The nucleoplasmin-like domain-containing protein from Nyssaceae poses a mixed chemical problem. The site addressed here combines greasy side chains, glycines with exposed backbone, and charges of both signs. A binder, in this case a 116-residue nanobody, has to cover the nonpolar parts while leaving the polar groups with partners.

Target sequence: MVFWGMEVQPGELSVCPMIRRGAKIYITQATLGDGPTEEKCILLCAGGRLRTPPIFLCSLPAGRKDSCPLNLEIDDEVIFSVAGERSIHISGFVRE

Starting nanobody: EVQLVESGGGLVQAGGSLRLFCAASGFTVENAIVAWLRQAPGKRREWVALIFRSGVTHYADSVKDRFTISRDNAKNTVSLQMNSLKPEDTAIYFCARYGDYGSSLWGQGTQVTVSS

Here is the predicted structure of the unmutated complex.
Amino acid sequence: MVFWGMEVQPGELSVCPMIRRGAKIYITQATLGDGPTEEKCILLCAGGRLRTPPIFLCSLPAGRKDSCPLNLEIDDEVIFSVAGERSIHISGFVRE
Amino acid sequence: EVQLVESGGGLVQAGGSLRLFCAASGFTVENAIVAWLRQAPGKRREWVALIFRSGVTHYADSVKDRFTISRDNAKNTVSLQMNSLKPEDTAIYFCARYGDYGSSLWGQGTQVTVSS
């Protein structure tokens, strides 16, 4: 198992990488990034091959809930985005 | 050399339409995730529309049912048809290709101005 993580910036799309055949990304946590705003931030995910529509994975109301456990195995071409003004860090591991 | 070049921007009245084009060189648009993003003055850049390698499309809520992204593999271009334009759509529009680990290639942008 190897650590994996990425920062999902507001206003941008973050493509979840395809590491290599037989390897999978497991996402275990979303953590609210730094910032001065009190707004809620929402992590969204959409998938291409399985046609997953944009869905809310985790809602992070700043100061009340700054992290959210996840249990995702990524087996699709997926992108992440943030609704809100702060970034969200997603982390986990790669396992073959 | 790998490049994206946007065109088709301009001035249009509210309720009008524009079609933006993104011409790619050095890679095949069919083999990439391509998106349109925009940045209004004083605001954060926001994504608008994307097309996956599979051809599946997604849109930001603010433009859904008004904008359409499409891909022309023969011309190696991606386009954005923008209908029912509003003053809030005024921005610099960028075409971007996304790769692994959030890597991206951006065009120079094209200005769209919607007057009331």
């Amino acid at each position: 198992m190897v650590f994996w993580g990425m920062e999902v910036q507001p206003g941008e799309l973050s493509v979840c990488p395809m590491i290599r055949r037989g390897a999978k990304i497991y996402i275990t946590q979303a953590t609210l990034g730094d910032g001065p705003t009190e707004e809620k931030c929402i992590l969204l995910c959409a998938g291409g091959r399985l046609r997953t529509p944009p869905i809310f994975l985790c809602s992070l109301p700043a100061g009340r809930k700054d992290s959210c456990p996840l249990n995702l195995e990524i087996d699709d071409e997926v992108i992440f985005s943030v609704a809100g003004e702060r970034s969200i860090h997603i982390s986990g591991f790669v396992r073959e | 050399e790998v490049q994206l070049v946007e065109s088709g921007g301009g001035l249009v009245q509210a309720g009008g339409s524009l079609r933006l084009f993104c011409a790619a060189s050095g890679f095949t648009v069919e083999n990439a995730i391509v998106a349109w993003l925009r940045q209004a003055p004083g605001k954060r850049r926001e994504w608008v529309a994307l097309i996956f390698r599979s051809g599946v499309t997604h849109y930001a809520d603010s433009v859904k049912d008004r904008f359409t992204i499409s891909r022309d593999n023969a011309k190696n271009t991606v386009s954005l048809q923008m209908n029912s334009l509003k003053p809030e759509d005024t921005a610099i529009y960028f075409c971007a290709r996304y790769g692994d680990y959030g890597s991206s290639l951006w065009g120079q942008g094209t200005q769209v101005t919607v007057s009331s």

Every structure and binding outcome here comes from computation, and none from experiment. Residues are numbered sequentially along each chain, not by an antibody scheme. Each mutant is compared with the parent sequence, the best design up to that point.

## Mutant 1: I33F/D100S

The binder's Ile33, in CDR1, packs against target Val15 and Glu77, while its CDR3 residue Asp100 only grazes Pro17 and Met18. The I33F/D100S variant shows poorer predicted binding. Phe33 keeps Val15 and trades Glu77 for Ile79, and Ser100 still brushes Pro17. The ring may fit less well than isoleucine, though the two changes cannot be separated.

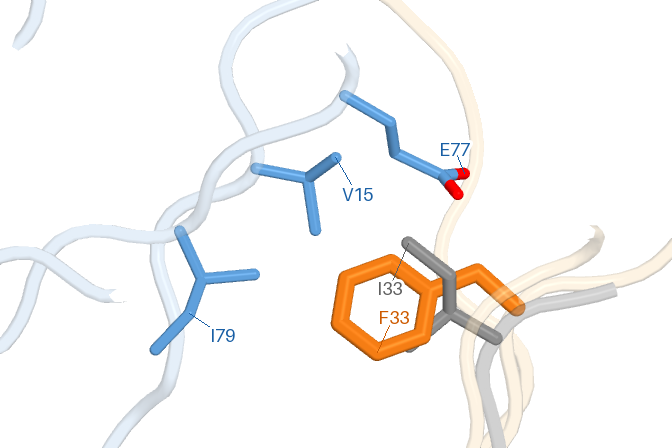
I33F beside target Val15, Glu77 and Ile79, with the old side chain gray, the new one orange and target residues blue. Dashes in these pictures mark polar contacts in a single prediction; the discussion ignores those that don't recur across predictions.

## Mutant 2: L50A/V56A/Y98R

In CDR2, Leu50 rests on target Leu13 and Ile79, and Val56 on Arg51; in CDR3, Tyr98 covers target Leu13 and Val15. Where L50A/V56A/Y98R is made, predicted affinity is roughly preserved. Ala50 hardly reaches the target, but Ala56 adds Gly48, and Arg98 hydrogen-bonds to the Leu13 backbone while keeping Val15. Binder Ser54 also gains a backbone hydrogen bond to Arg51. New polar contacts may offset the lost packing.

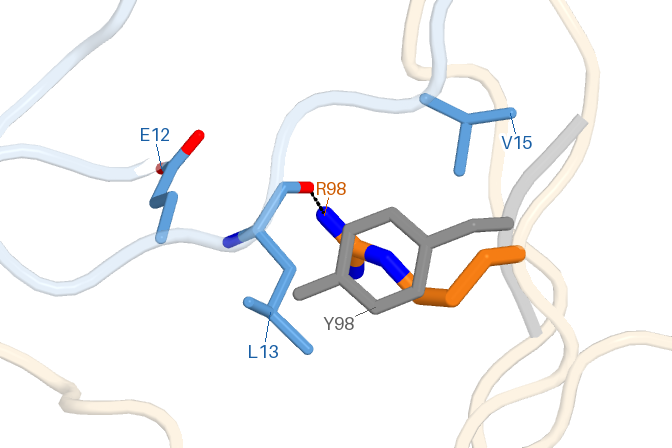
Y98R with target Glu12, Leu13 and Val15.

## Mutant 3: F52Y/V56P/D100K

The binder's Phe52, in CDR2, lies across target Gly47, Gly48, Glu77 and Ile79. Val56 touches target Arg51, and Asp100 skims Pro17 and Met18. With F52Y/V56P/D100K, the computed outcome is a steep decline. No reliable pose emerges, so contacts cannot explain it. An added hydroxyl, a proline's backbone constraint or the charge reversal could each contribute.

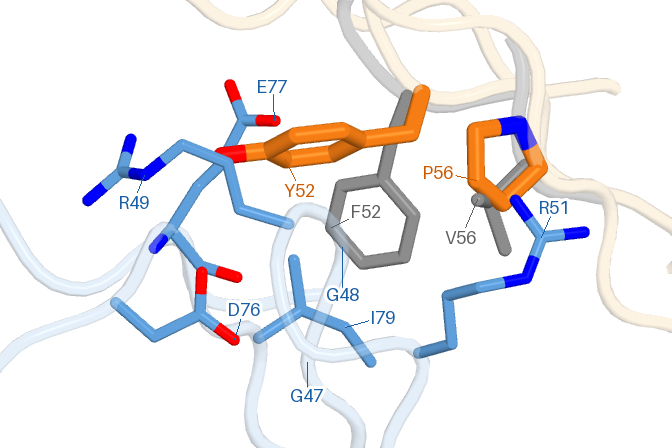
F52Y and V56P, laid onto the parent's pose, near target Gly47, Gly48, Arg51, Glu77 and Ile79.

## Mutant 4: N31D/V34I/F52L

Asn31 and Val34 of CDR1 have no steady target contact, whereas Phe52 spans the target's glycine pair, Glu77 and Ile79. Relative to the parent sequence, N31D/V34I/F52L greatly weakens the predicted association. The binder cannot be placed with confidence. Leucine may cover the glycines less well than a flat ring, although indirect effects from CDR1 remain possible.

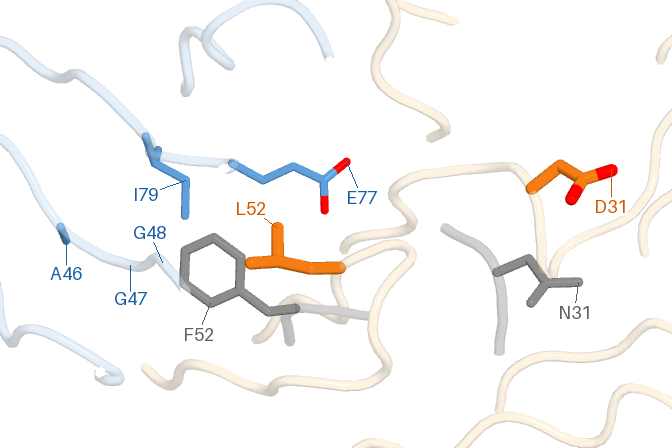
F52L and N31D, with target Gly47, Gly48, Glu77 and Ile79.

## Mutant 5: F52Y/H58F/G102A

Beside Phe52 and its glycine patch, CDR2 residue His58 packs on target Ala46, Pro53 and Pro54. Gly102 of CDR3 just reaches target Val15. The F52Y/H58F/G102A variant is predicted to perform far worse than the parent sequence. Its pose is uncertain. Both mutants carrying Tyr52 fare badly, which casts suspicion on the hydroxyl without isolating it.

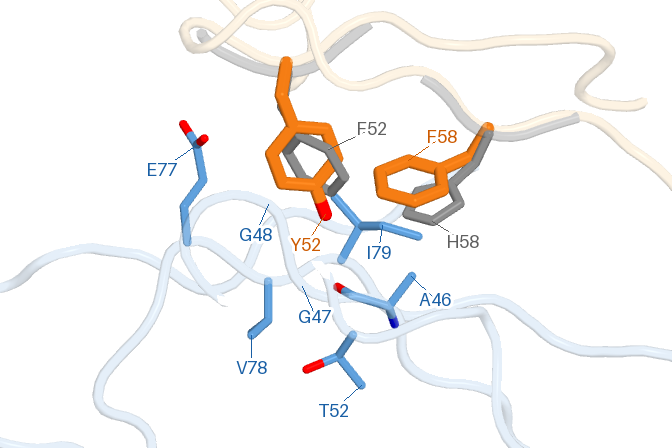
F52Y and H58F, laid onto the parent's pose, near target Ala46, Gly47, Gly48, Glu77 and Ile79.

## Mutant 6: H58F/Y101N

His58 sits against target Ala46, Pro53 and Pro54, and Tyr101 of CDR3 against target Pro17. The H58F/Y101N variant shows weaker modelled binding, with no dependable pose. Phenylalanine lacks histidine's hydrogen-bonding nitrogens, and asparagine offers a proline little nonpolar surface, so either change might be responsible.

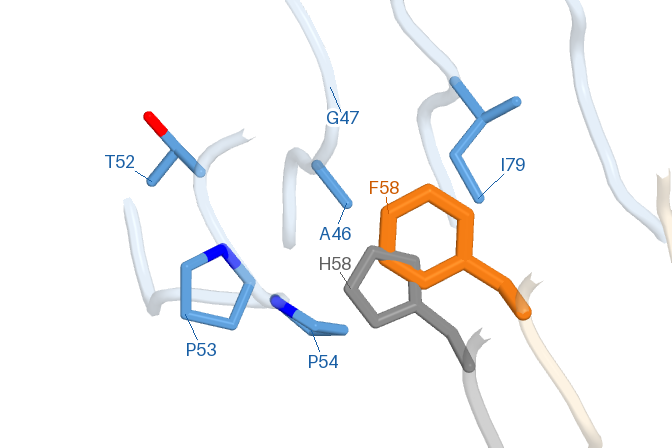
H58F with target Ala46, Pro53 and Pro54.

## Mutant 7: Y101I

Tyr101 packs on the ring of target Pro17. Where Y101I is made, expected affinity stays about level. Ile101 packs on the same proline, suggesting that this contact needs nonpolar surface more than an aromatic ring. The parent sequence keeps its tyrosine.

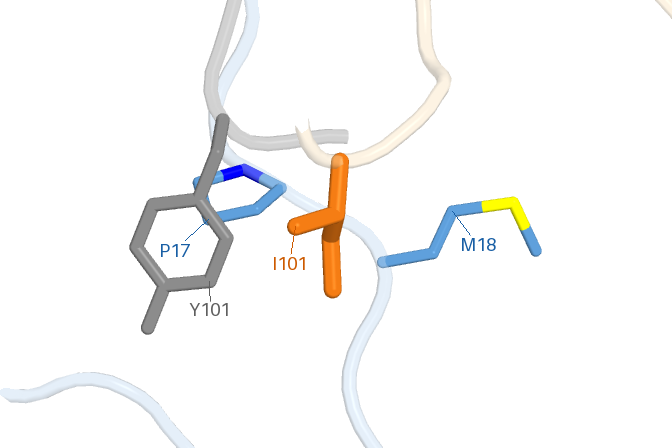
Y101I beside target Pro17 and Met18, with the old binder laid onto the new pose.

## Mutant 8: I33M/F52M/H58Q

Ile33 touches target Val15 and Glu77, Phe52 the patch around Gly47, and His58 Ala46 and the proline pair. With I33M/F52M/H58Q, the predicted result is a large decline. No trustworthy pose is available to explain it. Replacing three well-defined shapes with flexible chains may make the surface costlier to order.

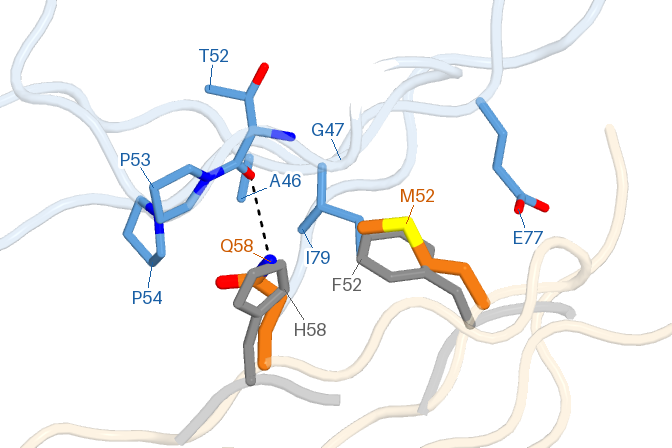
F52M and H58Q with target Ala46, Gly47, Pro54, Glu77 and Ile79.

## Mutant 9: H58F/D100M

His58 contacts target Ala46, Pro53 and Pro54, while Asp100 lies at the fringe, by Pro17 and Met18. H58F/D100M weakens the modelled association, and the placement is again unreliable. Phe58 has now accompanied a decline with different partner changes, making it the likelier cause, though it is never tested alone.

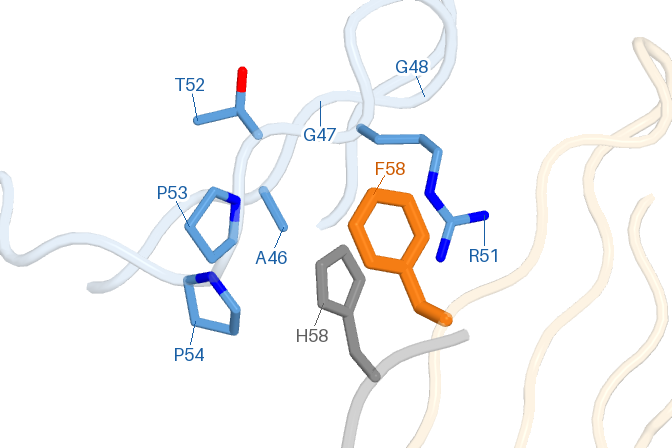
H58F among target Ala46, Gly47, Thr52, Pro53 and Pro54.

## Mutant 10: Y98A

Tyr98 presses on target Leu13 and Val15. The Y98A variant is predicted to perform better than the parent sequence, and replaces it. Ala98 only brushes Leu13, Val15 and Ile79, but its neighbours rearrange. Binder Ile33 gains Ile79, and framework Trp47 gains Pro54 while ceding its hydrogen bond with the Gly11 backbone to binder Arg45. Binder Leu50 loses Ile79, and His58 loses Pro53. Removing the bulky ring probably lets the surfaces settle more comfortably.

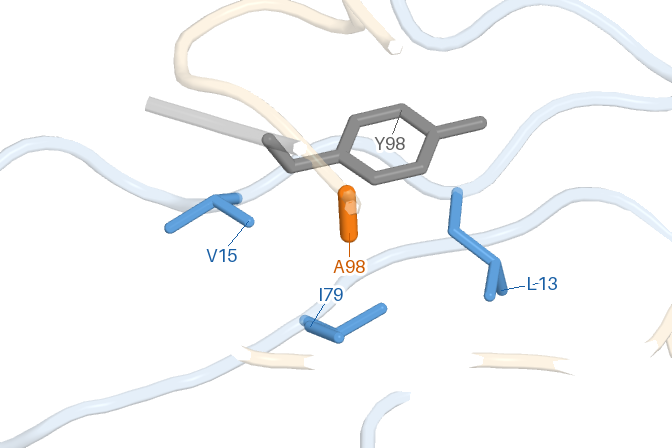
Y98A with target Leu13, Val15 and Ile79.

## Mutant 11: F52K

Phe52 covers target Gly47, Gly48, Glu77 and Ile79. The F52K variant shows better predicted binding and becomes the parent sequence. Lys52 packs on Gly47, hydrogen-bonds to the backbones of Gly47 and Glu77, and forms a salt bridge with target Asp76. Backbone carbonyls and an acid suit an ammonium group, which plausibly repays the lost ring. The binder's framework contacts also change: Leu37 gains Leu13 and Trp47 gains Ile79 and Ser81, while Arg44 leaves Pro10 and Arg45 loses its Gly11 bond.

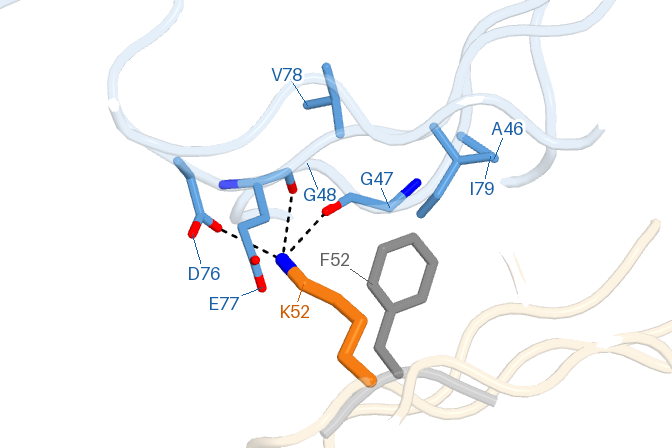
F52K with target Gly47, Gly48, Asp76, Glu77 and Ile79.

## Mutant 12: K52R

Lys52 ties together target Asp76 and the Gly47 and Glu77 backbones. Where K52R is made, computed affinity slips. Arg52 keeps the salt bridge and the Glu77 bond but bonds to Gly48 instead of Gly47. Binder His58 loses its own bond to Gly48, and Ala98 leaves Ile79. Charge alone seems insufficient, as the broader guanidinium group may disturb its neighbours.

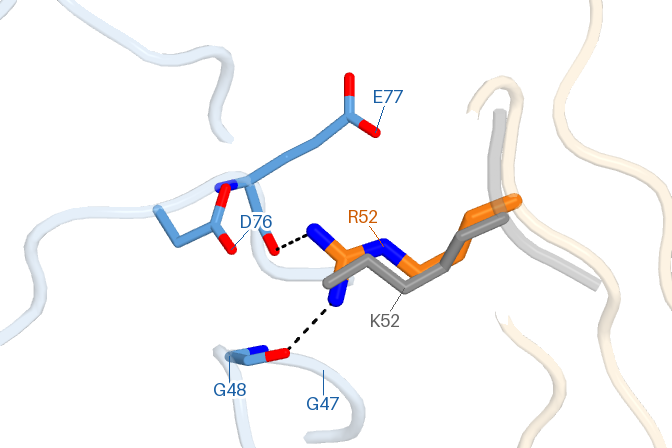
K52R with target Gly47, Gly48, Asp76 and Glu77.

## Mutant 13: K52F/A98V/D100S

In the parent sequence, Lys52 pairs with target Asp76, Ala98 packs on Leu13 and Ile79, and Asp100 rests on Pro17, close to the like charge of target Glu77. With K52F/A98V/D100S, the predicted outcome is an improvement, and all three changes are carried forward.

The pose shifts. Phe52 regains its original contacts, Val98 lies along target Leu13, Ser14 and Val15, and Ser100 hydrogen-bonds to the Val15 backbone while keeping Pro17. Binder Arg44 gains a salt bridge with Glu85, though the new Leu37 and Trp47 contacts from mutant 11 are lost. Relief of charge repulsion and a snug valine are plausible reasons, but the credit belongs to the set.

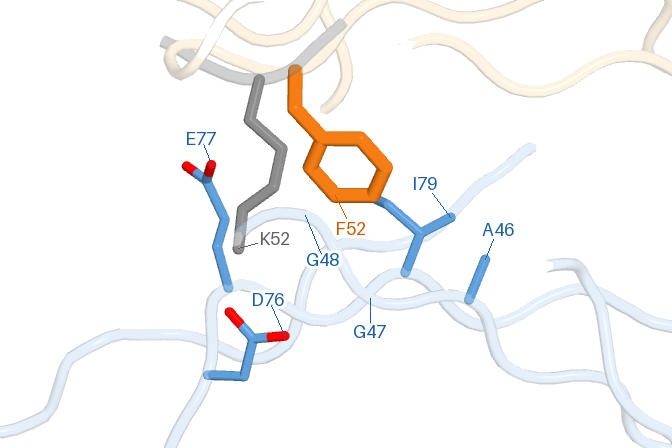
K52F with target Gly47, Gly48, Asp76, Glu77 and Ile79.

## Mutant 14: L50V/S54I

Leu50 now touches only target Leu13, and Ser54 of CDR2 grazes Gly48. Relative to the parent sequence, L50V/S54I strengthens the predicted association, and both changes are kept. Val50 reaches Leu13 and Ile79, Ile54 packs on target Gly48 and Arg49, and binder His58 gains Ala46. Together the branched side chains appear to extend the nonpolar cover from the target's strand onto its loop.

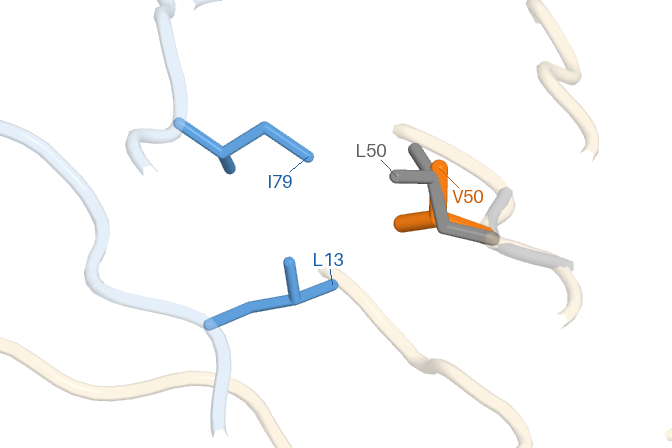
L50V with target Leu13 and Ile79.

## Mutant 15: H58Y/G99M

His58 packs on target Ala46, Arg51 and Pro54 and hydrogen-bonds to the Gly47 and Thr52 backbones. Gly99 of CDR3 bonds backbone to backbone with target Val15. The H58Y/G99M variant is predicted to perform far worse than the parent sequence. Tyr58 keeps both hydrogen bonds but loses Arg51 and Pro54, while Met99 loses the backbone bond and scarcely meets Val15. A side chain at 99 may obstruct that close approach, and the larger ring at 58 may add to the cost.

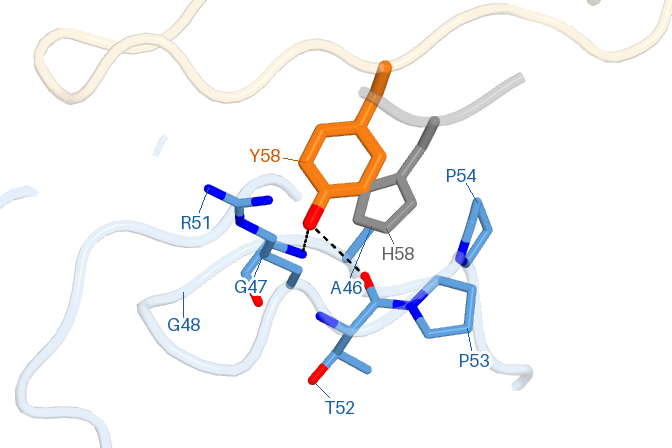
H58Y with target Ala46, Gly47, Arg51, Thr52 and Pro54.

## Mutant 16: F52L/V56I

Phe52 spans target Gly47, Gly48, Glu77 and Ile79, and Val56 touches Gly48 and Arg51. The F52L/V56I variant shows much poorer modelled binding. Leu52 retains only Ile79 and Ile56 only Arg51, and binder Arg44 stops packing on Glu85. Uncovering the glycines, with no lysine-like bonds in exchange, is a likely cause.

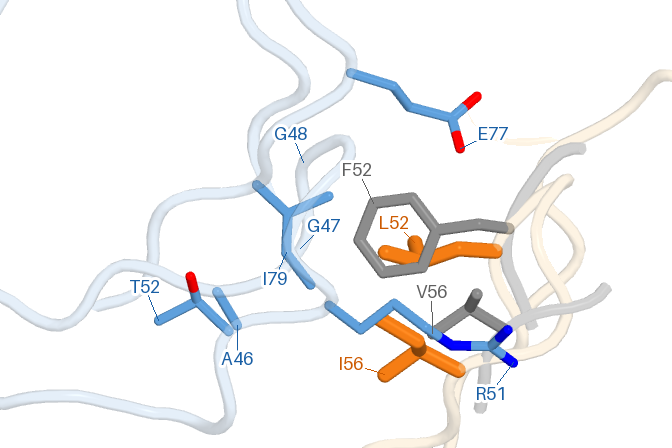
F52L and V56I with target Gly47, Gly48, Arg51, Glu77 and Ile79.

## Mutant 17: F52M/I54L/V98L

Phe52 lies over the target's glycine pair, Ile54 on Gly48 and Arg49, and Val98 along Leu13, Ser14 and Val15. Where F52M/I54L/V98L is made, predicted affinity falls. Met52 holds only Glu77 and Ile79, Leu54 gives up Gly48 but gains a backbone hydrogen bond to Arg51, and Leu98 loses Ser14. All three stay hydrophobic, so shape probably matters, with the glycines again left bare.

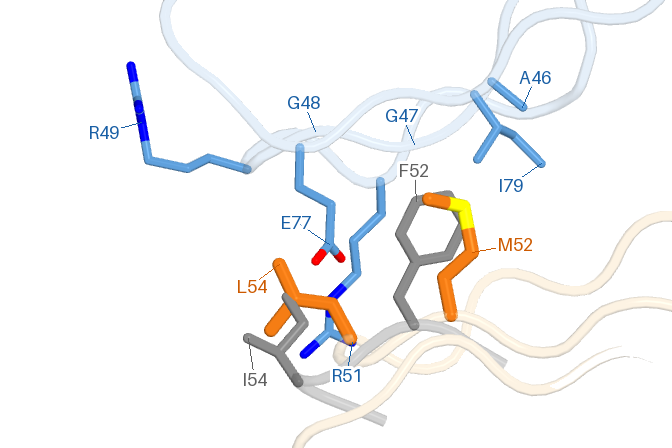
F52M and I54L with target Gly47, Gly48, Arg49, Glu77 and Ile79.

## Mutant 18: I33H/H58W

Ile33 packs on target Val15, Glu77 and Ile79, while His58 bonds to the Gly47 and Thr52 backbones. With I33H/H58W, the computed outcome is a sharp decline, and no convincing pose remains. A polar ring may suit the greasy patch poorly, or tryptophan may overfill the histidine's space; the contacts cannot say which.

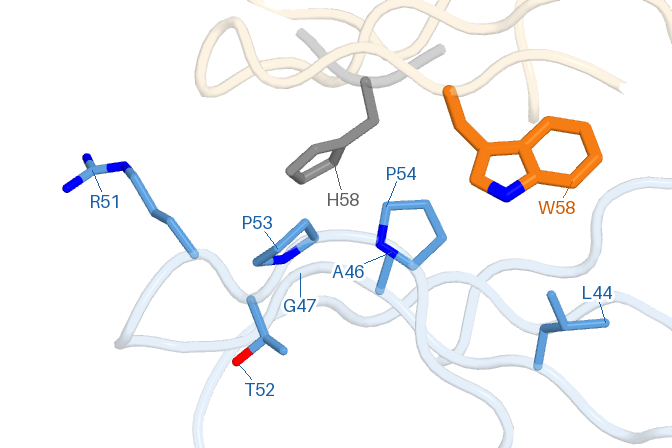
H58W with target Ala46, Gly47, Arg51, Thr52 and Pro54.

## What the predictions favor

The best design is mutant 14, which differs from the start by L50V/S54I/Y98V/D100S. It is predicted to bind far better, with a confidently modelled interface.

Final nanobody: EVQLVESGGGLVQAGGSLRLFCAASGFTVENAIVAWLRQAPGKRREWVAVIFRIGVTHYADSVKDRFTISRDNAKNTVSLQMNSLKPEDTAIYFCARVGSYGSSLWGQGTQVTVSS

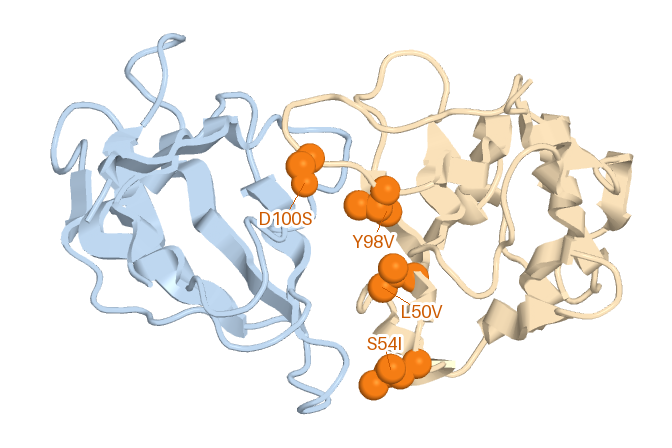
The final complex, with the target pale blue, the binder pale orange and the side chains that differ from the start as orange spheres.

Over target Leu13, Val15 and Ile79, the predictions favor compact nonpolar side chains: the binder's Ile33, Val50 and Val98. At position 98, alanine alone does better than tyrosine, so more bulk is not automatically useful. Binder Gly99 and a neutral Ser100 hydrogen-bond to the target's Val15 backbone, and either tyrosine or isoleucine at 101 covers Pro17 in the starting design's context.

At the target's Gly47 and Gly48, binder position 52 works with a flat phenylalanine or, in the Ala98 background, a lysine that bonds to backbone and reaches Asp76. Binder Ile54 and Val56 flank this loop, and His58 supplies both packing and hydrogen bonds. The binder's Arg53 and Arg44 pair with target Glu77 and Glu85, while framework Leu37, Arg45, Trp47 and Trp106 cover the stretch from Gly11 to Leu13.

The predictions argue against arginine in place of lysine at binder position 52. Less certainly, since these changes come only in combinations, they disfavor leucine, methionine or tyrosine at 52, rings at 33, a long side chain at 99, an acid at 100 near target Glu77, and each replacement tried for His58.